Mutating a nanobody against an acyl carrier protein

The target is an acyl carrier protein from Sphingomonadales: MQPEAAKALIADHLAVGLDAVRDDACFASDLGADSLDMIELAMRFEEELDIAIDDNETEACETVRDALDLLTSKIVERKAA

The starting nanobody, numbered sequentially along its chain: QVQLVESGGGLVQAGGTLKLSCAASGSIADMNILAWYRQAPGKQRELVASIFSSGRIDYADSVKGRFTISKDNAENTLYLRMNSLKPEDTAVYYCKADRVVGIDAYDYWGQGTQVTVSS

This is the structural model for those sequences.
Amino acid sequence: MQPEAAKALIADHLAVGLDAVRDDACFASDLGADSLDMIELAMRFEEELDIAIDDNETEACETVRDALDLLTSKIVERKAA
Amino acid sequence: QVQLVESGGGLVQAGGTLKLSCAASGSIADMNILAWYRQAPGKQRELVASIFSSGRIDYADSVKGRFTISKDNAENTLYLRMNSLKPEDTAVYYCKADRVVGIDAYDYWGQGTQVTVSS
């Protein structure tokens, strides 16, 4: 289970407080992330978790919850592979 | 160890409706993903629908608008309501539960229930 660790990584990368990284927070409107930030976040998660995240999957993440759900499914897929 | 048991399969005419149930021997509220898979003869097992602990629901394109996944945490049961059934939906349907702990995942599968849709 990595939600707190994932939120800490998001907060660190976007230079925001951990309290701002709520499940319902929008990356763009609430956390100030642009397209480059999202690509870089995906790359950091890929390296940390040894997973692959496609650009389409990154673009589909509007909120922190979307990202947490994506990471969960990637961990499940990696184990099954 | 969680055990999953599917029920509700059977033979139905095209256009018909079935409701599948998956009874769990333990809490489903703790599962990160609950899902229905199906496997038709000679094909690989495929995802039909999933529901995340967050409440997010995903469907395979082939079943969108016809199938509905739901769960009842109090009854520890996952459901799949299948409307407008087609012969192409004929398969063994499997219930799956996934629990993520840290970077590890644990899965539990049911035995499957046969769904046959006659033309």

All structures and effects described here are computed predictions, judged at the binding interface, and none has been measured.

The first candidate carries N32D/I103Q. In the starting nanobody, our initial reference, Asn32 in CDR1 rests on the target's Thr72, and Ile103 in CDR3 makes a backbone hydrogen bond to the target's Arg78. Predicted binding is essentially unchanged, so the reference stays. Gln103 keeps that bond and adds packing against target Leu49, while Asp32 only grazes Thr72. The gain and loss may cancel.

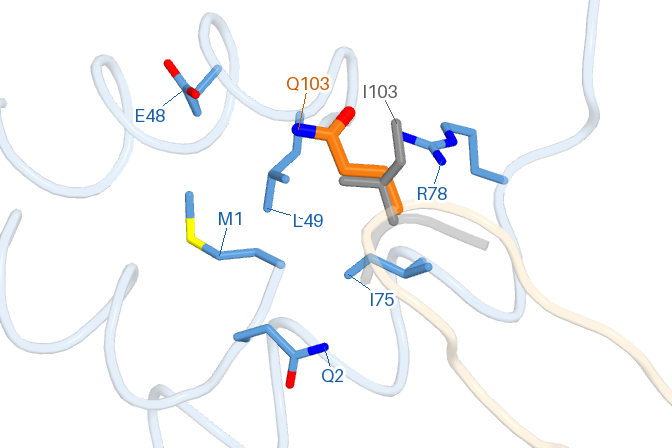
I103Q near target Glu48, Leu49 and Arg78, with the old side chain gray, the new one orange and target residues blue. The close-ups each come from a single predicted structure, whose polar contacts are dashed; a bond that most other predictions lack is treated as absent in the text.

D98T/A105L changes two CDR3 residues. Asp98 lies against the target's Val76, and Ala105 against its Ile75, Val76 and Lys79. Predicted affinity is far lower, and the model cannot place the nanobody reliably. Leucine may be too bulky for a spot where alanine already meets the helix, though Thr98 could also be responsible.

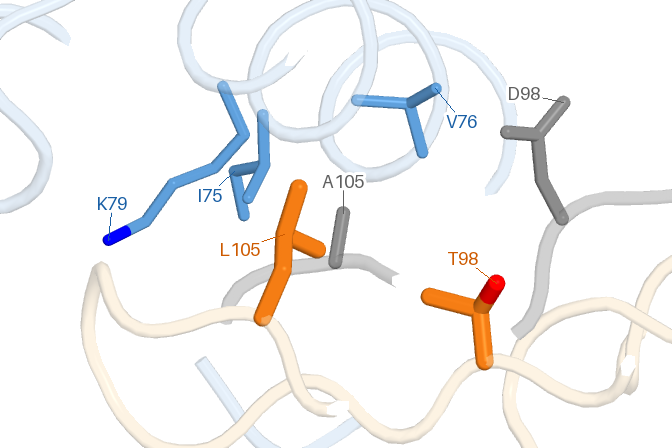
A105L and D98T with target Ile75, Val76 and Lys79.

N32L/V100R replaces the asparagine on target Thr72 and a CDR3 valine that sits on target Ile75. This candidate is expected to be a much weaker binder. No trustworthy complex emerges, but a long, charged arginine is plausibly a poor substitute in a hydrophobic contact.

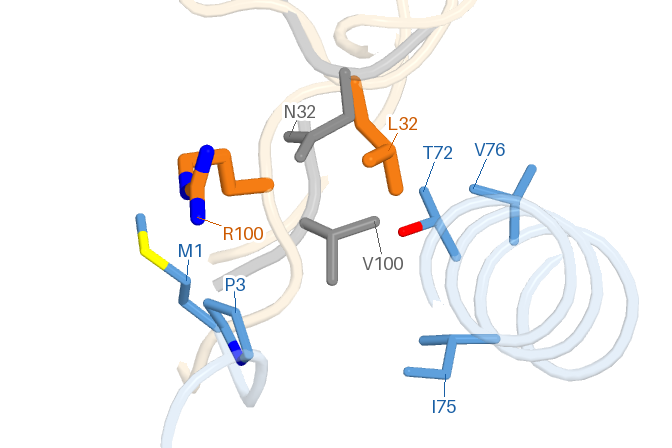
V100R and N32L, overlaid on the reference pose, with target Thr72 and Ile75.

Next comes S54E/R56H/V101F/G102A. In CDR2, Ser54 touches the target's Arg65 and hydrogen bonds to its Asp69, which Arg56 also leans on. In CDR3, Val101 has no consistent partner, and Gly102 bonds backbone to backbone with target Met1. Predicted binding is sharply reduced, with no dependable pose. Adding an acid and removing a positive charge near Asp69 looks unfavorable, but the four effects cannot be separated.

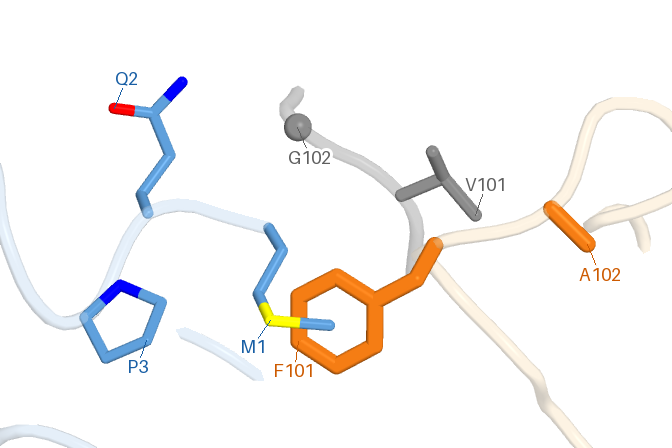
V101F and G102A, overlaid on the reference pose, with target Met1, Gln2 and Pro3.

F52Y/S54A/G102A alters CDR2's Phe52, which lies on target Asp69, along with the serine beside Arg65 and Asp69 and the glycine bonded to Met1. Predicted affinity is lower. Tyr52 extends to target Thr72 and Ser73, binder residues 54 to 56 make backbone bonds to Asp69, and Ala102 keeps the Met1 bond. Losing the serine hydroxyl, or Ala105's contact with target Ile75, might matter, but the contacts offer no clear explanation.

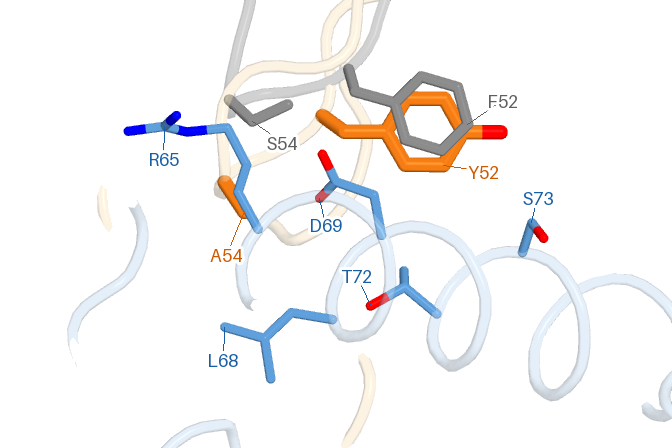
S54A and F52Y with target Arg65, Asp69, Thr72 and Ser73.

With S54G/G102S, the binder again changes its serine at target Arg65 and Asp69 and its glycine at Met1. Predicted binding is greatly reduced, and the placement is uncertain. Gly54 has no side chain to offer, while Ser102 may restrict a turn that needs glycine's flexibility.

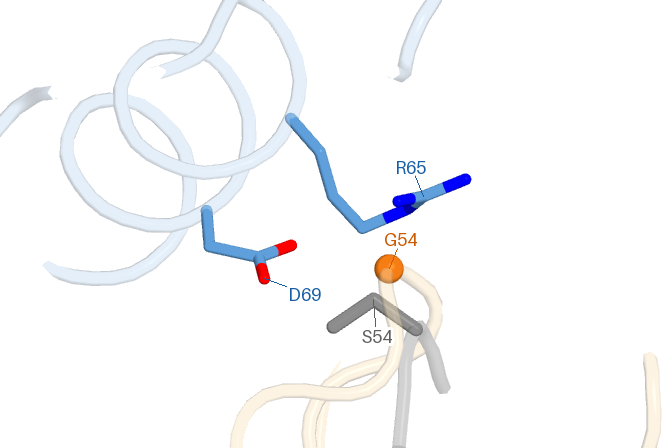
S54G with target Arg65 and Asp69.

D98S/G102A/A105G stays within CDR3, at the residues touching target Val76, Met1, and the Ile75, Val76 and Lys79 patch, respectively. A much weaker binder is expected, again without a reliable structure. Removing Ala105's methyl group could cost packing, and relocating a glycine could reshape the loop.

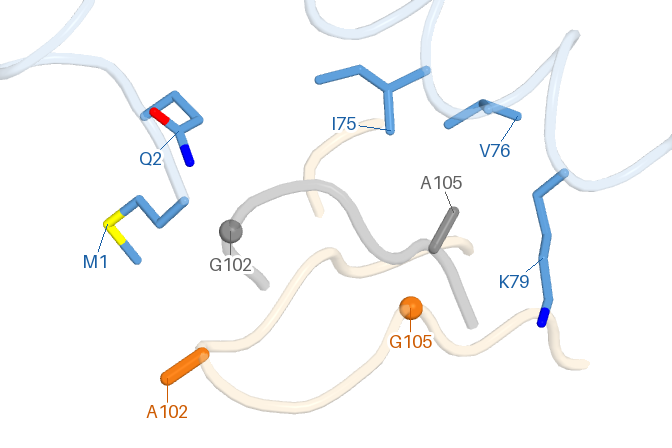
A105G and G102A, overlaid on the reference pose, with target Met1, Ile75, Val76 and Lys79.

G102A/I103D mutates the neighbors whose backbones bond to the target's Met1 and Arg78. Predicted affinity is lower. Both bonds survive, and Asp103 adds another to Met1's backbone, so the contacts do not explain the drop. Every candidate so far that replaces Gly102 has fared worse, although each carries other mutations too.

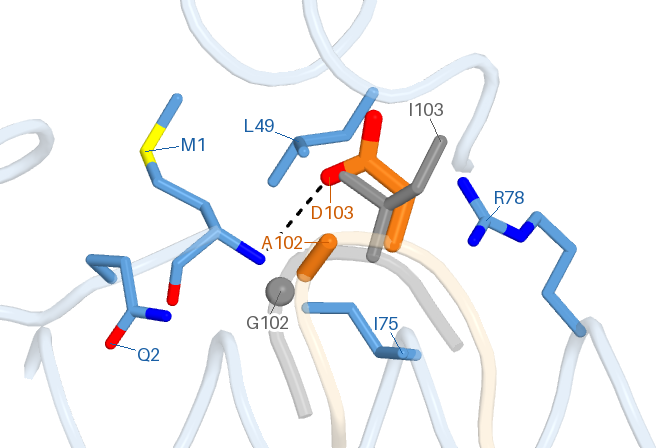
I103D and G102A with target Met1, Leu49 and Arg78.

D98S/D107L removes two CDR3 aspartates: Asp98, on the target's Val76, and Asp107, which has no steady contact. Predicted binding is improved, and this becomes the reference. Ser98 still meets Val76, and Leu107 now packs against target Lys79 and Ala80, although Ala105 leaves Ile75. Leucine probably suits the nonpolar surface formed by alanine and the lysine's hydrocarbon stem.

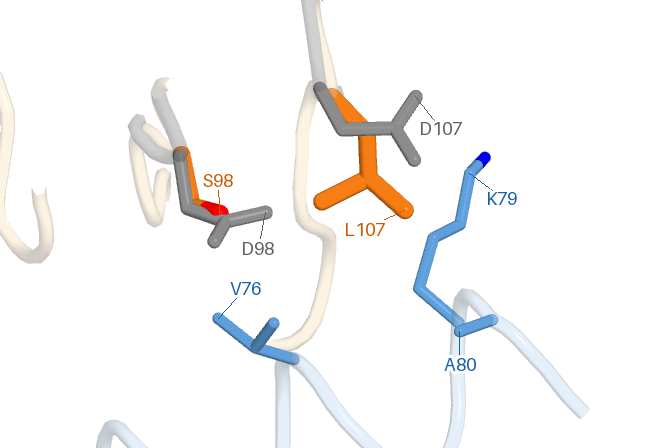
D107L and D98S with target Val76, Lys79 and Ala80.

N32D/L107D changes the asparagine on target Thr72 and the leucine on Lys79 and Ala80. Predicted affinity is much lower. Asp107 merely brushes Val76 and Asp32 hardly reaches Thr72, and extra packing elsewhere does not compensate. Since N32D was tolerated in the first candidate, losing the leucine is the likelier cause.

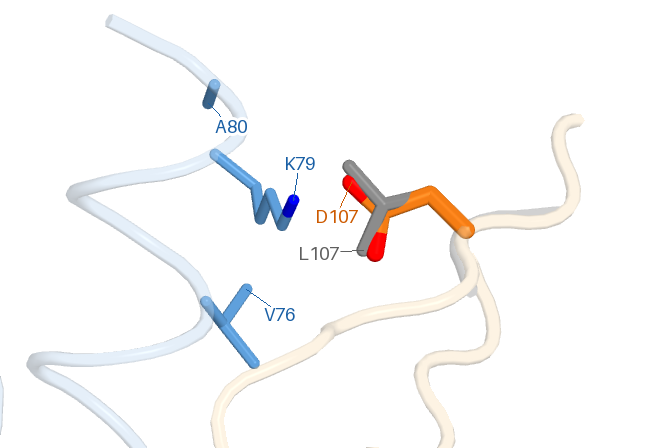
L107D with target Val76, Lys79 and Ala80.

In K96T/D104H, both sites are in CDR3. Lys96 skims the target's Val76, and Asp104 forms a salt bridge with its Lys79. This candidate is expected to be a weaker binder. Thr96 has no regular contact, and His104 only glances off Ile75. The missing charge pair is a reasonable explanation, though the loss of Lys96 may contribute.

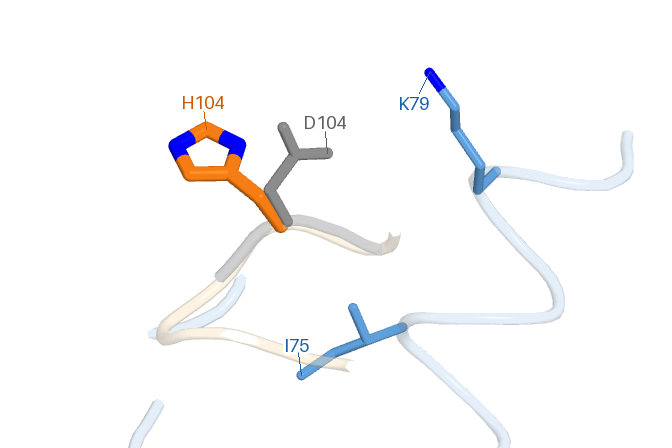
D104H with target Ile75 and Lys79.

N32L/K96L puts leucines where the binder rests on target Thr72 and lightly touches Val76. Predicted binding is strongly reduced. Both leucines retain those contacts, and a few others appear elsewhere, so the interface does not account for the result. Lys96 might help support the CDR3 loop itself.

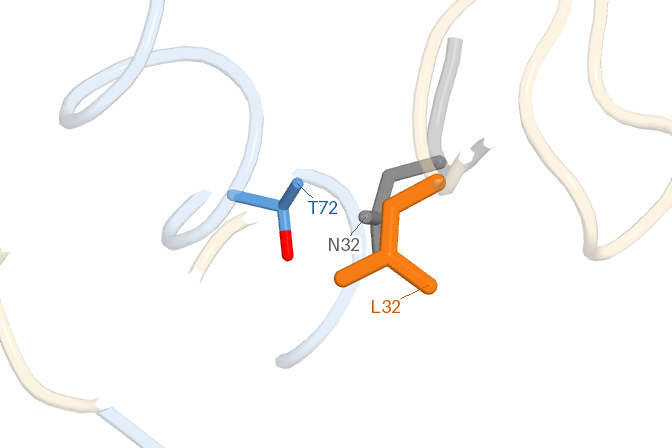
N32L with target Thr72.

I33L/S54R/V101P spans all three loops. Ile33 packs against target Thr72, Ser54 meets Arg65 and Asp69, and Val101 has no regular partner. Predicted affinity is far lower, and no convincing pose is found. Arg54 could be repelled by the target's Arg65, or proline could distort CDR3.

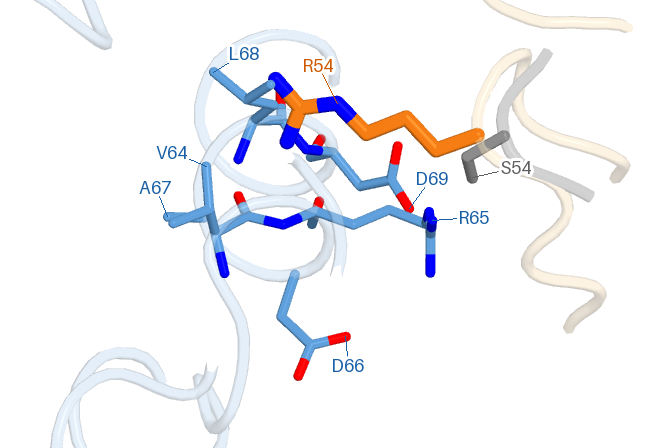
S54R, overlaid on the reference pose, with target Arg65, Leu68 and Asp69.

V101T/L107N makes two CDR3 residues polar: the unengaged valine and the leucine on target Lys79 and Ala80. A much weaker binder is predicted. Thr101 remains unengaged, and Asn107 makes only faint contact with Val76, Lys79 and Ala80. A new salt bridge from binder Arg56 to target Asp66 does not make up the difference. As with aspartate, a short polar side chain seems ill suited to position 107.

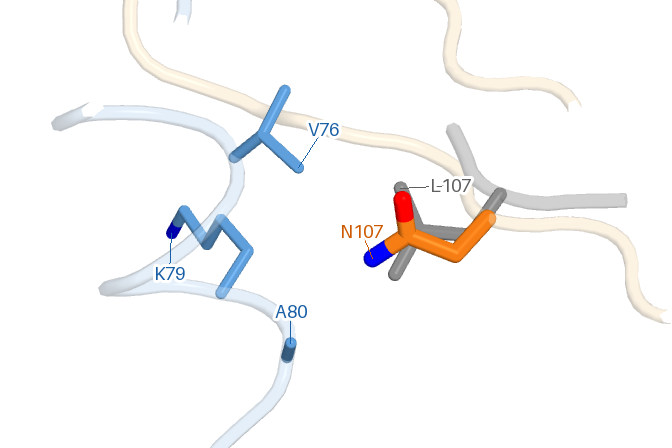
L107N with target Val76, Lys79 and Ala80.

N32D/S53R/I103Q/Y106D revisits the residues at target Thr72 and Arg78, and adds CDR2's Ser53 and CDR3's Tyr106, neither of which steadily touches the target. Predicted affinity is higher, making this the new reference. Gln103 keeps its Arg78 bond, packs on target Leu49 and hydrogen bonds to Glu48. Asp32 stays on Thr72, and binder Ile33 and Phe52 reach target Ser73. Arg53 and Asp106 have no steady contacts, yet N32D/I103Q made no real difference earlier, so they or the changed background may help indirectly.

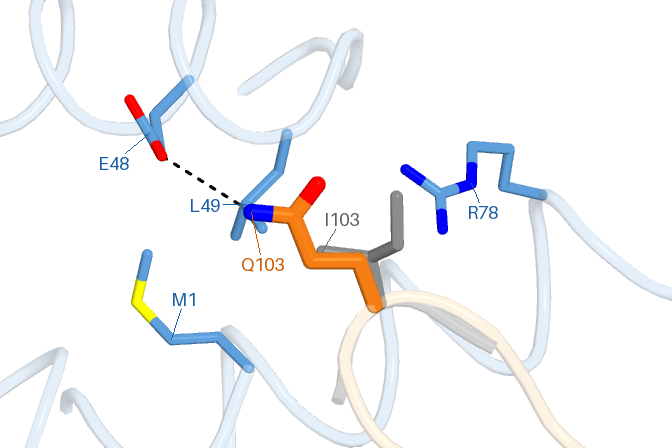
I103Q with target Glu48, Leu49 and Arg78.

R56K/K96N/A105S changes the arginine on target Asp69, the lysine skimming Val76 and Ala80, and the alanine on Val76 and Lys79. Predicted binding is heavily reduced. Lys56 still lies on Asp69, but Asn96 loses touch, Ser105 keeps only Val76, and Gln103 lets go of target Glu48. These small losses may add up.

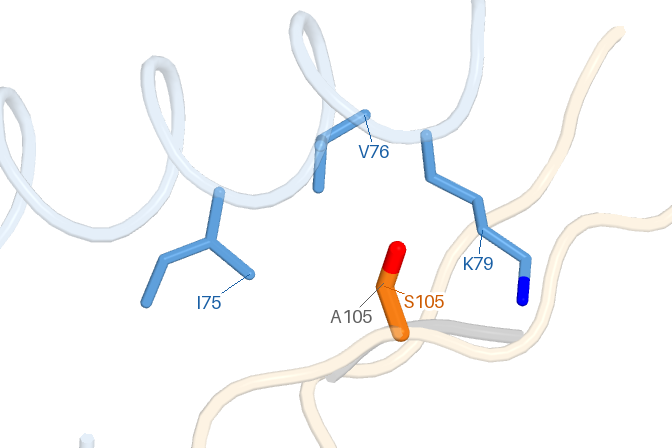
A105S with target Ile75, Val76 and Lys79.

Then there is I33T/S54F/L107F. Ile33 currently touches the target's Thr72, Ser73 and Val76, Ser54 its Arg65 and Asp69, and Leu107 its Lys79 and Ala80. This candidate is expected to be a stronger binder and takes over as the reference. Phe54 spreads across target Pro3, Asp23, Arg65, Leu68 and Asp69, and the backbone of binder residues 54 to 56 bonds to Asp69. Phe107 adds Val76 to its contacts. Thr33 makes only light contact, and binder Asp32 and Ser98 lose their packing. The broad aromatic rings probably outweigh those losses, though neither is tested alone.

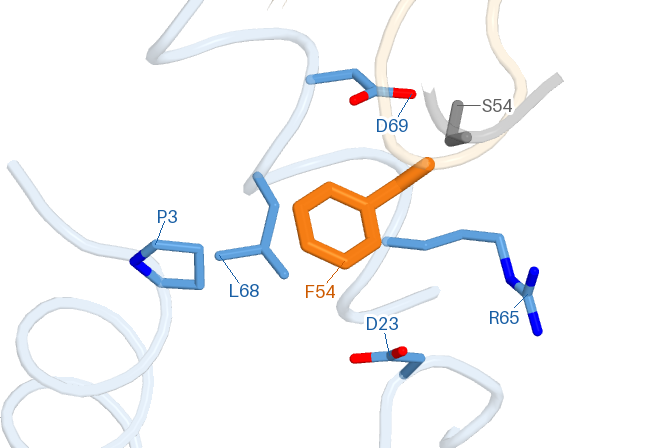
S54F with target Pro3, Asp23, Arg65, Leu68 and Asp69.

F52T/F54D/D104S/F107I replaces Phe52 on target Asp69, Thr72 and Ser73, Phe54 on the patch around Leu68, Asp104 paired with Lys79, and Phe107 on Val76, Lys79 and Ala80. Predicted affinity is far lower. The nanobody adopts a different pose, with Thr52 on target Met43, Ser104 and Ile107 just brushing Arg44 and His13, and Asp54 unengaged. Removing the rings and the salt bridge together likely leaves too little to hold the original site.

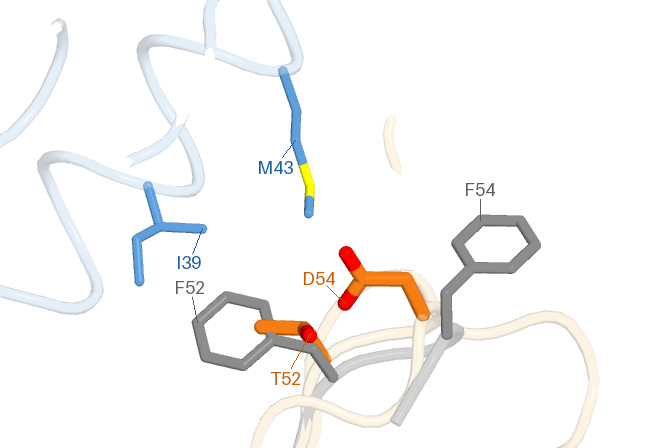
F54D and F52T, with the reference overlaid on this candidate's pose, near target Ile39 and Met43.

The best design is therefore the I33T/S54F/L107F candidate. It has a confidently modelled interface and much higher predicted affinity than the start, from which it differs by N32D/I33T/S53R/S54F/D98S/I103Q/Y106D/D107F.

Its sequence is: QVQLVESGGGLVQAGGTLKLSCAASGSIADMDTLAWYRQAPGKQRELVASIFRFGRIDYADSVKGRFTISKDNAENTLYLRMNSLKPEDTAVYYCKASRVVGQDADFYWGQGTQVTVSS

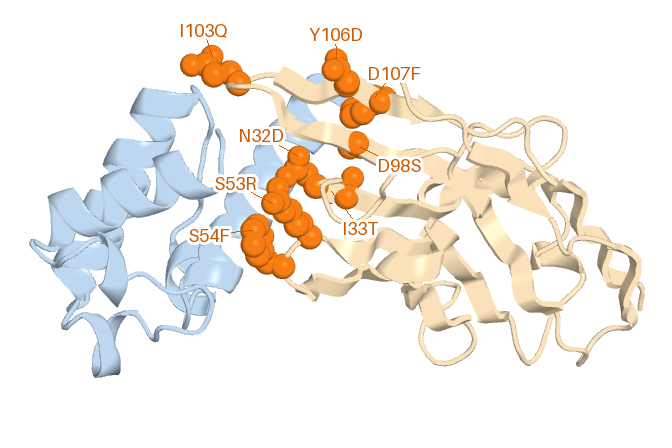
The whole final complex, with the target pale blue, the binder pale orange and side chains that differ from the start as orange spheres.

For this target, the predictions favor a binder that covers both ends of the helical stretch from Arg65 to Ala80. At one end, CDR2 does best with phenylalanine at 54, against target Pro3, Arg65 and Leu68. Beside it, binder Phe52 lies along the helix, the loop's backbone bonds to target Asp69, and Arg56 hydrogen bonds to target Ser73. At the other end, CDR3 favors a large hydrophobic residue at 107, leucine or phenylalanine, against target Lys79 and Ala80, and an acid at 104 to pair with Lys79.

The rest of CDR3 is favored to keep Val100 on target Ile75, a small alanine at 105, glycine at 102 for the backbone bond to target Met1, and glutamine at 103 beside target Glu48, Leu49 and Arg78. The predictions argue against short polar residues at 107, charged ones at 54, leucine at 32, and replacing Lys96, Gly102 or Ala105. Because the mutations always came in groups, these preferences are inferences, best supported at position 107.